# Fitting a helical minibinder to a DUF1330 protein

This site on a DUF1330 domain-containing protein from Gammaproteobacteria mixes aromatic and aliphatic side chains with polar and charged ones. A binder must cover the nonpolar surface while offering partners to the polar groups it cuts off from water. Ours is an 83-residue minibinder. Every structure and change in binding described here is predicted, not measured.

Target sequence: MEQKTPAYFIFNVTIHDYEAIKPYQEKVSSTYKPYGGKALVLTNNFETIEGNPLQGHLVILQFEDIQQAHAWHGSKAYQEILPYREKASTTNAWLVEGIFTK

Starting binder: MTEEELRELKELEKLNAEAEKIFNDFDSGKISMSKKELRHLVDHVSDLFWAANDKGPDDSNEFVRKLKESMDDLLKRIAKYLQ

This is the structural model for those sequences.
């Protein structure tokens, strides 16, 4: 039986220029879908349960495994649009592996 | 487009319409909103625009195209207050 460990790209984005980020927003899904990427979370609404409030936008993309996540991030298609997000926002991004799936 | 994708897009349409009503009430003077509240609203509509591009990517579909145009117009209107 084949086992997979999913990978998650997590972005916390603060948008400074809503017009400048549009090319990124319009195209980014077309860049990750060929690598099996799926958006699980896109929100700016947070309920603070403990600690400091989370700010900005939270994006969580799921990939089938960490190799696909890296391949997407390094892809020509993604790298060509990345400057639009970088110019328009302040972003932190993290890549983590999930626990095993069956 | 699948039935699930259409259902998700219709939910986004509903959320966009609700955001537009809030903004229109502010713009007409029915309610007041702080810059922080307007920032939260524009961020919300920006996420709806983002989600629409993720869930329904093909602009050849007229429903998808019109929804995204409505979101884009609303974004521009709100953003003018935040310059």
């Amino acid at each position: 039986m084949e086992q997979k460990t999913p990978a998650y790209f997590i972005f916390n984005v603060t948008i400074h220029d809503y017009e400048a980020i549009k090319p990124y927003q319009e195209k980014v899904s077309s860049t990750y879908k060929p690598y099996g990427g799926k958006a699980l979370v896109l929100t700016n609404n947070f309920e603070t349960i403990e600690g400091n409030p989370l700010q900005g936008h939270l994006v969580i993309l799921q990939f089938e495994d960490i190799q696909q996540a890296h391949a997407w991030h390094g892809s020509k298609a993604y790298q060509e649009i990345l400057p639009y997000r970088e110019k328009a926002s302040t972003t932190n991004a993290w890549l983590v592996e999930g626990i095993f799936t069956k | 487009m699948t039935e699930e994708e259409l259902r998700e897009l219709k939910e986004l349409e509903k959320l966009n319409a609700e955001a537009e009503k809030i903004f229109n009430d502010f713009d007409s003077g029915k309610i007041s909103m702080s810059k922080k509240e307007l920032r939260h609203l524009v961020d919300h509509v920006s996420d709806l625009f983002w989600a629409a591009n993720d869930k329904g990517p093909d602009d050849s579909n007229e429903f998808v195209r019109k929804l995204k145009e409505s979101m884009d117009d609303l974004l521009k209107r709100i953003a003018k207050y935040l310059q």

Each mutant is built on the best design so far and compared with it.

## Asp54→Trp

Binder Asp54, in helix 2, rests against target Ser29 and hydrogen-bonds to Tyr32, with a backbone hydrogen bond to Lys33. With Asp54→Trp, the predicted interaction is severely undermined. No reliable bound structure emerges. A bulky indole probably fits poorly where a small carboxylate accepts a hydrogen bond.

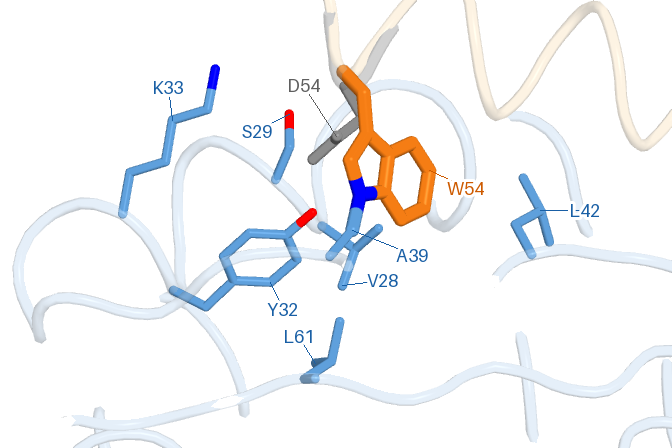
Asp54→Trp, with the old side chain gray, the new one orange and target residues, including Ser29, Tyr32 and Lys33, blue. Throughout, dashed lines are the polar contacts of just the one model drawn; a bond that most other predictions lack is treated as absent in the text.

## Trp50→Tyr

Binder Trp50, in helix 2, lies against target Tyr24, Val28, Leu42 and Val59. The tyrosine mutant is predicted to bind more tightly and is carried forward.

Tyr50 keeps the contacts with target Val28 and Leu42 and hydrogen-bonds to Tyr32, which may compensate for its smaller ring. Elsewhere, binder Phe49 gains contact with target Lys22, while binder Arg39 stops packing against target Tyr18.

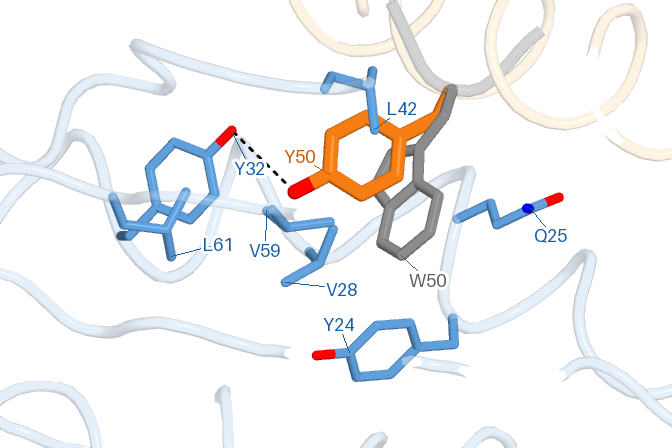
Trp50→Tyr among target Tyr24, Val28, Tyr32, Leu42 and Val59.

## Tyr50→Val

Binder Tyr50 touches target Val28 and Leu42 and bonds to Tyr32. With valine in its place, the binder is expected to bind far worse. Its placement becomes uncertain, plausibly because a short, branched side chain cannot reach across this hydrophobic patch.

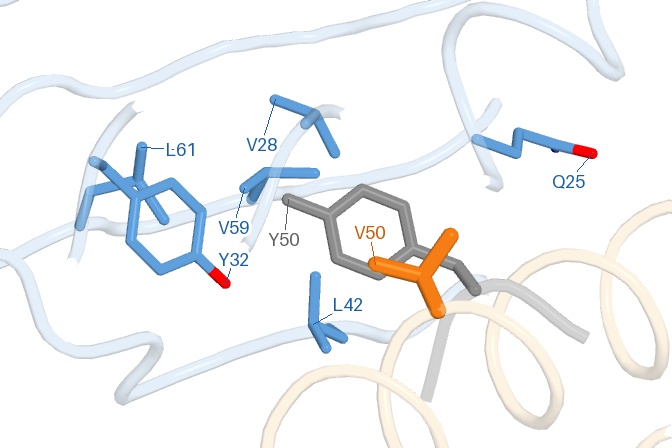
Tyr50→Val beside target Val28, Tyr32 and Leu42.

## Asn53→Lys

Binder Asn53, in helix 2, contacts target Glu26 and makes a backbone hydrogen bond with Ser29. Against the best design so far, the lysine mutant ranks far lower for predicted binding. There is no dependable complex to explain why, but a nearby glutamate evidently does not guarantee that a positive charge helps.

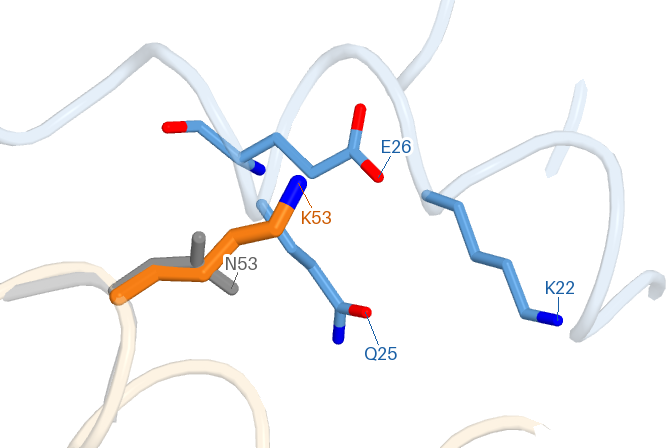
Asn53→Lys, overlaid on the earlier pose, near target Lys22, Gln25 and Glu26.

## His40→Glu

Binder His40, in helix 2, hydrogen-bonds to Asn45 in a target loop and has a backbone hydrogen bond with Asn44. Predicted binding with glutamate worsens sharply, and the geometry is unresolved. Another negative charge beside binder Asp43 may be costly to shield from water.

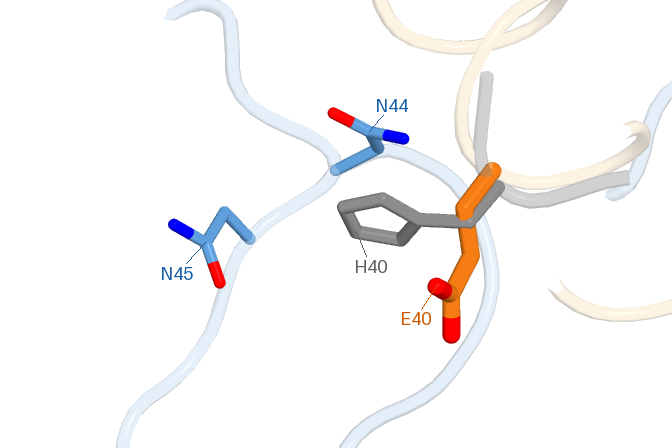
His40→Glu beside target Asn44 and Asn45.

## Phe49→Met

Binder Phe49, in helix 2, lies across target Lys22, Gln25 and Glu26. Owing to Phe49→Met, the modelled interaction is greatly weakened, with no clear docking arrangement. A flexible chain may cover the carbon stems of these polar residues less well than a flat phenyl ring.

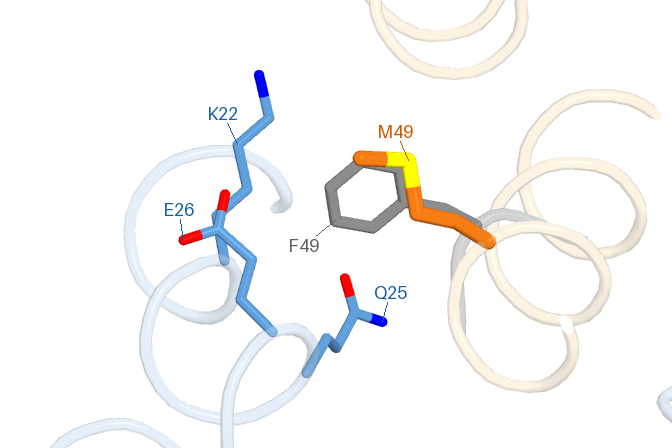
Phe49→Met against target Lys22, Gln25 and Glu26.

## Asp43→Asn

Binder Asp43, in helix 2, hydrogen-bonds to target Tyr18 and His57 and touches Asn44. The asparagine mutant is predicted to bind much more weakly than the best design so far, and its contacts cannot be assigned. Since the size hardly changes, the likely cause is the lost charge or the exchange of an acceptor oxygen for a donor group.

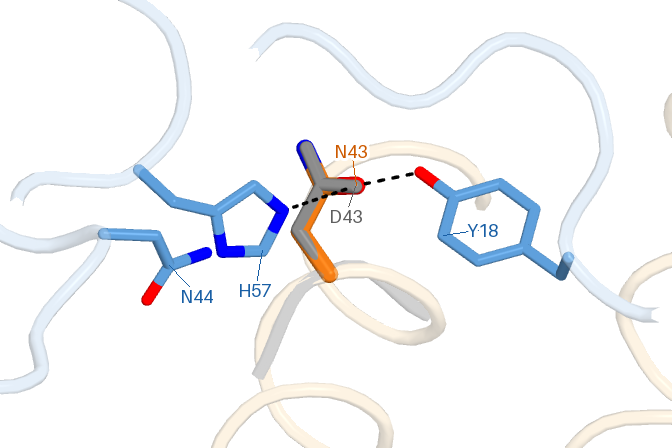
Asp43→Asn among target Tyr18, Asn44 and His57.

## His40→Asn + Leu75→Asp + Lys76→Arg

Binder His40 bonds to target Asn44 and Asn45. In binder helix 3, Leu75 has no steady partner, while Lys76 touches target Glu19 and lies near the like-charged target Lys22. With all three mutations in place, the binder is expected to bind far worse. No trustworthy complex results, and the blame cannot be divided among them.

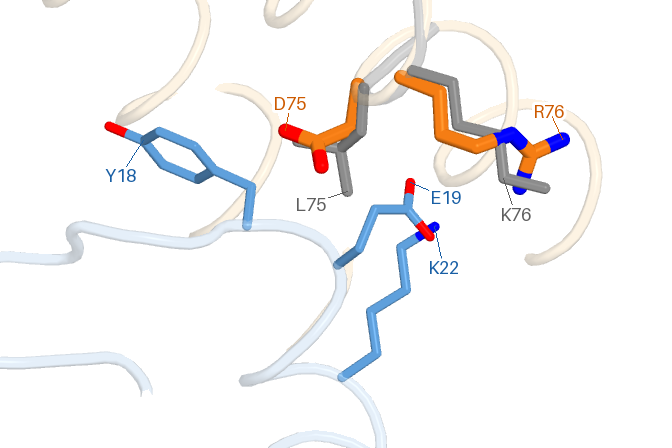
Leu75→Asp + Lys76→Arg, overlaid on the earlier pose, near target Tyr18, Glu19 and Lys22.

## Asp72→Ser

Binder Asp72, in helix 3, forms a salt bridge with target Lys22 but also sits near the negative target Glu19. Compared with the best design so far, the serine mutant ranks far lower for predicted binding. It finds no settled position, suggesting that this version of the interface leans on the salt bridge.

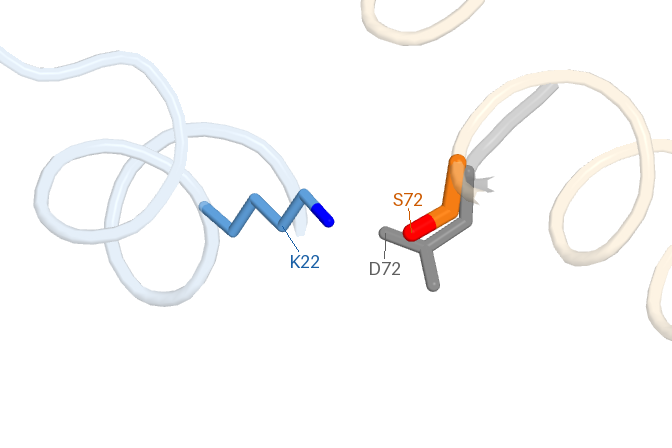
Asp72→Ser, overlaid on the earlier pose, beside target Lys22.

## Asp47→Thr

Binder Asp47, in helix 2, touches target Leu42, Thr43 and His57, hydrogen-bonding to His57 and the backbone of Asn44. Predicted binding with threonine improves, so Thr47 is carried forward with Tyr50.

Thr47 still touches target Leu42 and Thr43 and bonds to His57. Its bond to Asn44 is gone, as is the one from binder Tyr50 to target Tyr32. A neutral side chain is probably cheaper to bury beside a leucine, enough to outweigh those losses.

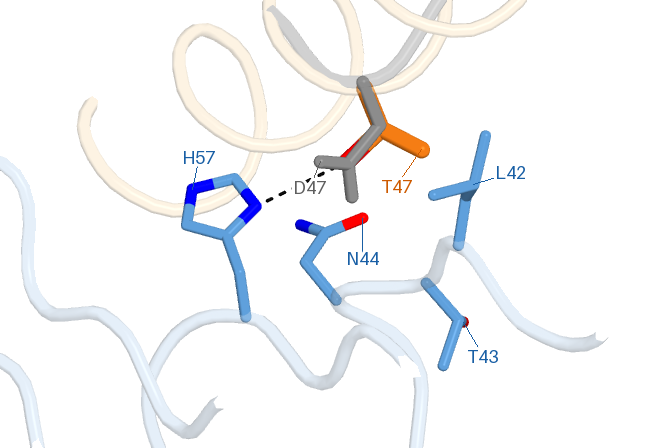
Asp47→Thr beside target Leu42, Thr43, Asn44 and His57.

## His40→Tyr + Asp43→Leu + Asp72→Gln

Binder His40 bonds to target Asn44 and Asn45, binder Asp43 to target Tyr18 and His57, and binder Asp72 pairs with target Lys22. These three mutations severely undermine the predicted interaction, leaving no credible bound arrangement. Several polar contacts are disturbed together, so no single cause can be isolated.

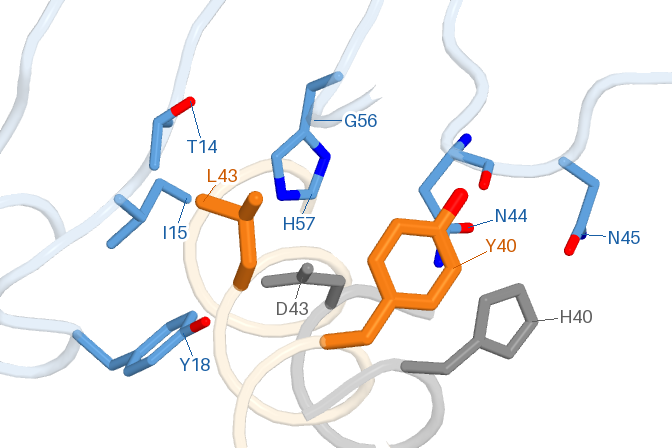
His40→Tyr + Asp43→Leu, overlaid on the earlier pose, near target Tyr18, Asn44, Asn45 and His57.

## Asp43→Trp

Binder Asp43 links target Tyr18 and His57 through hydrogen bonds. The tryptophan mutant is predicted to bind far more weakly and cannot be placed with confidence. Like asparagine, it lacks the carboxylate these partners seem to favor, and its bulk may add crowding.

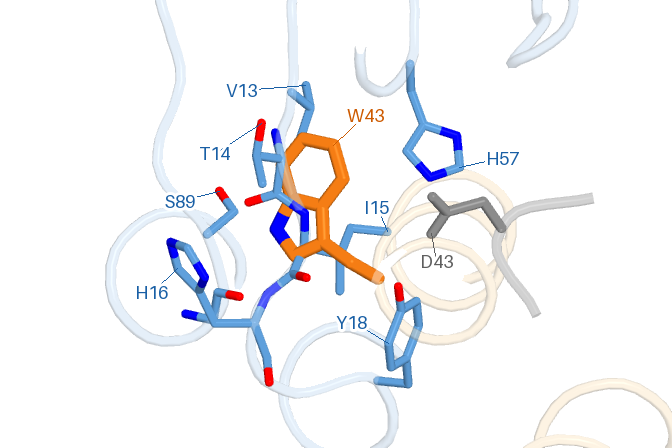
Asp43→Trp, overlaid on the earlier pose, near target Ile15, Tyr18 and His57.

## Lys76→Ala

Binder Lys76 leans on target Glu19, close to the positive target Lys22. With alanine there, the binder is expected to bind worse. Ala76 only grazes Glu19, so the lost contact apparently matters more than any relief of charge repulsion.

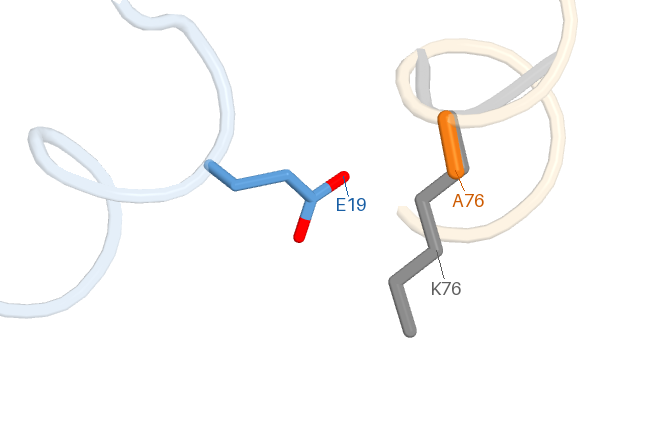
Lys76→Ala beside target Glu19.

## Phe49→Trp

Binder Phe49 covers target Lys22, Gln25 and Glu26. Set against the best design so far, the tryptophan mutant ranks lower for predicted binding. Trp49 meets the same residues, but binder Asp72 no longer packs against target Lys22. The larger ring may disturb the fit around that shared lysine.

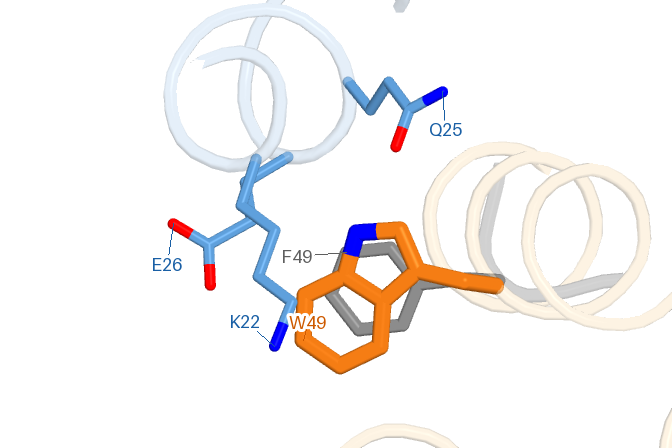
Phe49→Trp against target Lys22, Gln25 and Glu26.

## Tyr50→Lys

Binder Tyr50 now rests on target Val28 and Leu42. Computed binding with lysine worsens greatly, and no well-defined complex appears. Removing the ring and bringing a charge into a hydrophobic patch are both likely to be costly.

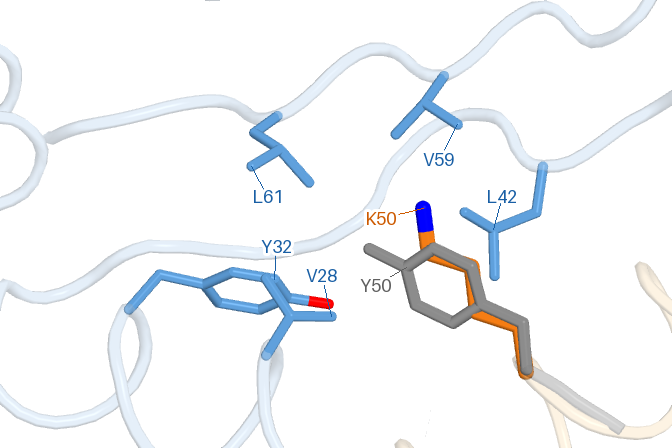
Tyr50→Lys, overlaid on the earlier pose, near target Val28, Leu42 and Val59.

## Leu75→Ser

Binder Leu75, in helix 3, makes no lasting contact with the target. With Leu75→Ser, the predicted interaction is reinforced, and Ser75 joins Thr47 and Tyr50 in the best design so far.

Ser75 only brushes target Glu19 and Lys22. However, binder Tyr50 gains contact with target Gln25 and regains its bond to Tyr32, and binder Asp72 adds a backbone hydrogen bond with target Lys22. Binder Lys76 is no longer close to that lysine, and binder Ser46 loses contact with target Tyr18. The benefit is probably indirect, through a small resettling of the helices.

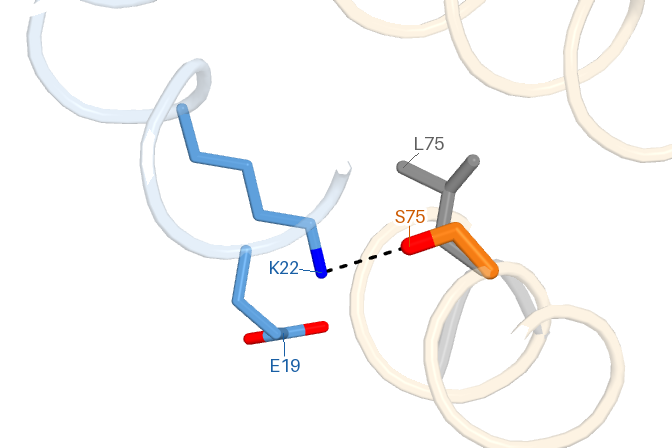
Leu75→Ser near target Glu19 and Lys22.

## Tyr50→Trp + Gly56→Ala + Asp72→Ser

Binder Tyr50 touches target Gln25, Val28 and Leu42 and bonds to Tyr32. Binder Gly56, in a loop, has no steady target contact, and binder Asp72 pairs with target Lys22 near Glu19. The triple mutant is predicted to bind more tightly than the best design so far, and all three mutations are kept.

Trp50 contacts target Tyr24, Gln25, Leu42, His57 and Val59, while binder Ala56 stays off the interface. Binder Ser72 hydrogen-bonds to target Lys22 without putting a negative charge near Glu19. Binder Ser46 regains target Tyr18, and binder Thr47 bonds to target Asn44 as binder His40 loses its backbone bond there. The bond between binder Asp43 and target His57 now involves backbone.

Earlier, Asp72→Ser alone is strongly disfavored, and tyrosine outranks tryptophan at position 50. Their effects therefore seem to depend on the surrounding sequence, and none of the three mutations can take the credit alone.

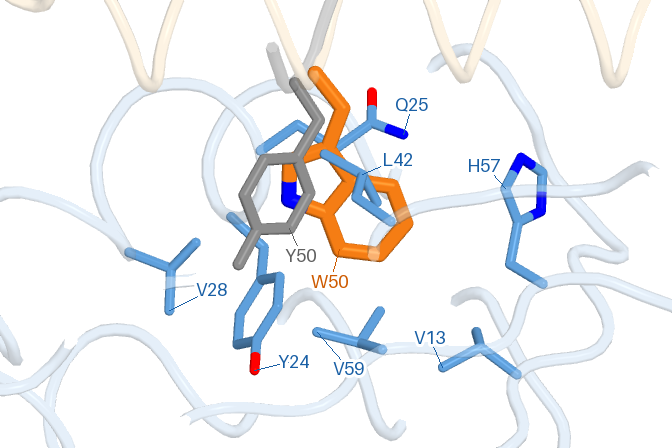
Tyr50→Trp among target Tyr24, Gln25, Leu42, His57 and Val59.

## Lys76→Tyr

Binder Lys76 lies against target Glu19. With tyrosine in place, the binder is expected to bind about equally well, so lysine stays. Tyr76 keeps the Glu19 contact. Together with the alanine result, this suggests that reach matters more here than charge.

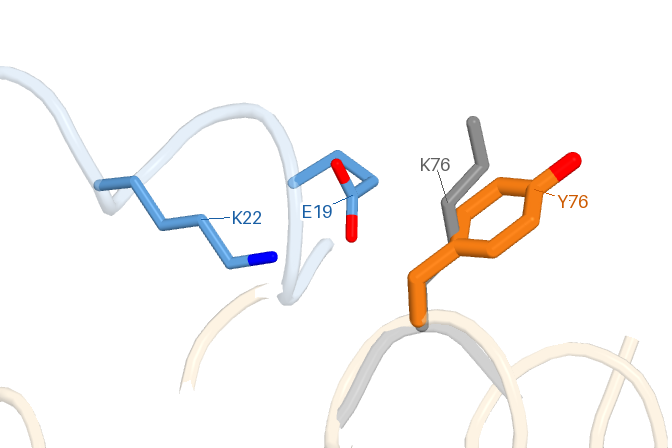
Lys76→Tyr near target Glu19 and Lys22.

## Phe49→Asn

Binder Phe49 still spans target Lys22, Gln25 and Glu26. Against the best design so far, the asparagine mutant ranks lower for predicted binding. Asn49 scarcely reaches Gln25, so the small amide probably leaves bare the surface that the ring covers.

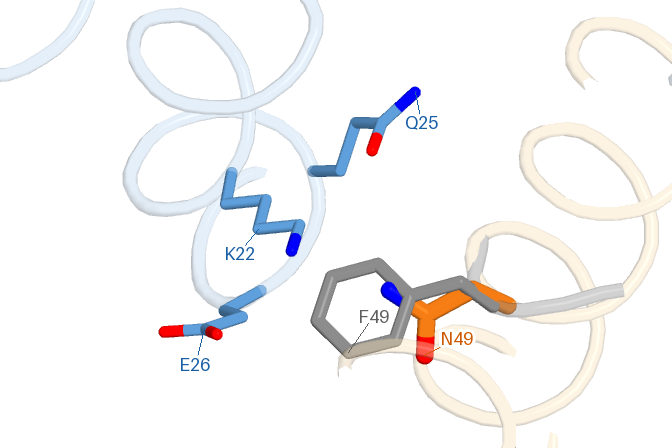
Phe49→Asn beside target Lys22, Gln25 and Glu26.

## What this target wants from a binder

The best design overall carries Asp47→Thr + Gly56→Ala + Asp72→Ser + Leu75→Ser, with position 50 back at tryptophan. It ranks far above the start for predicted binding, and its interface is modelled with confidence.

Final binder: MTEEELRELKELEKLNAEAEKIFNDFDSGKISMSKKELRHLVDHVSTLFWAANDKAPDDSNEFVRKLKESMSDLSKRIAKYLQ

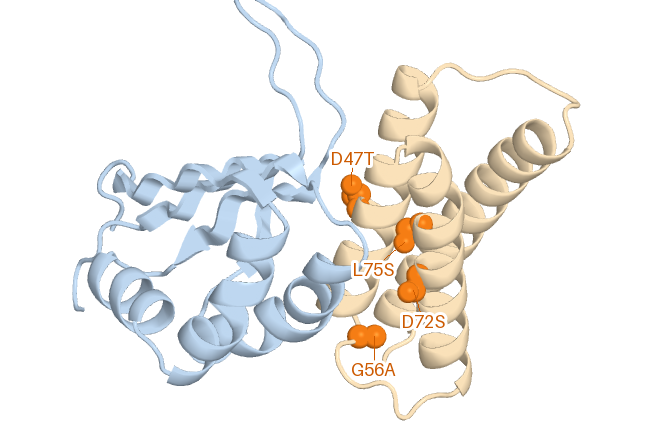
The whole final complex, with the target pale blue, the binder pale orange and side chains that differ from the start as orange spheres.

The predictions favor an interface built on binder helix 2. Position 50 needs a large aromatic, tryptophan or tyrosine according to context, for the patch around target Leu42. Position 49 does best with phenylalanine across target Lys22, Gln25 and Glu26.

Compact polar residues flank these rings. Binder Asp43 meets target Tyr18 and His57, neutral binder Thr47 meets target Asn44 and His57, binder Asn53 meets target Gln25 and Glu26, and binder Asp54 meets target Tyr32. On binder helix 3, Ser72 and Ser75 hydrogen-bond to target Lys22 in the final design, and position 76 needs enough length to reach target Glu19.

The predictions argue against a small or charged residue at binder position 50, replacing Phe49 or Asp43, and introducing glutamate at 40, lysine at 53 or tryptophan at 54. They support giving up the salt bridge at position 72 only alongside other changes.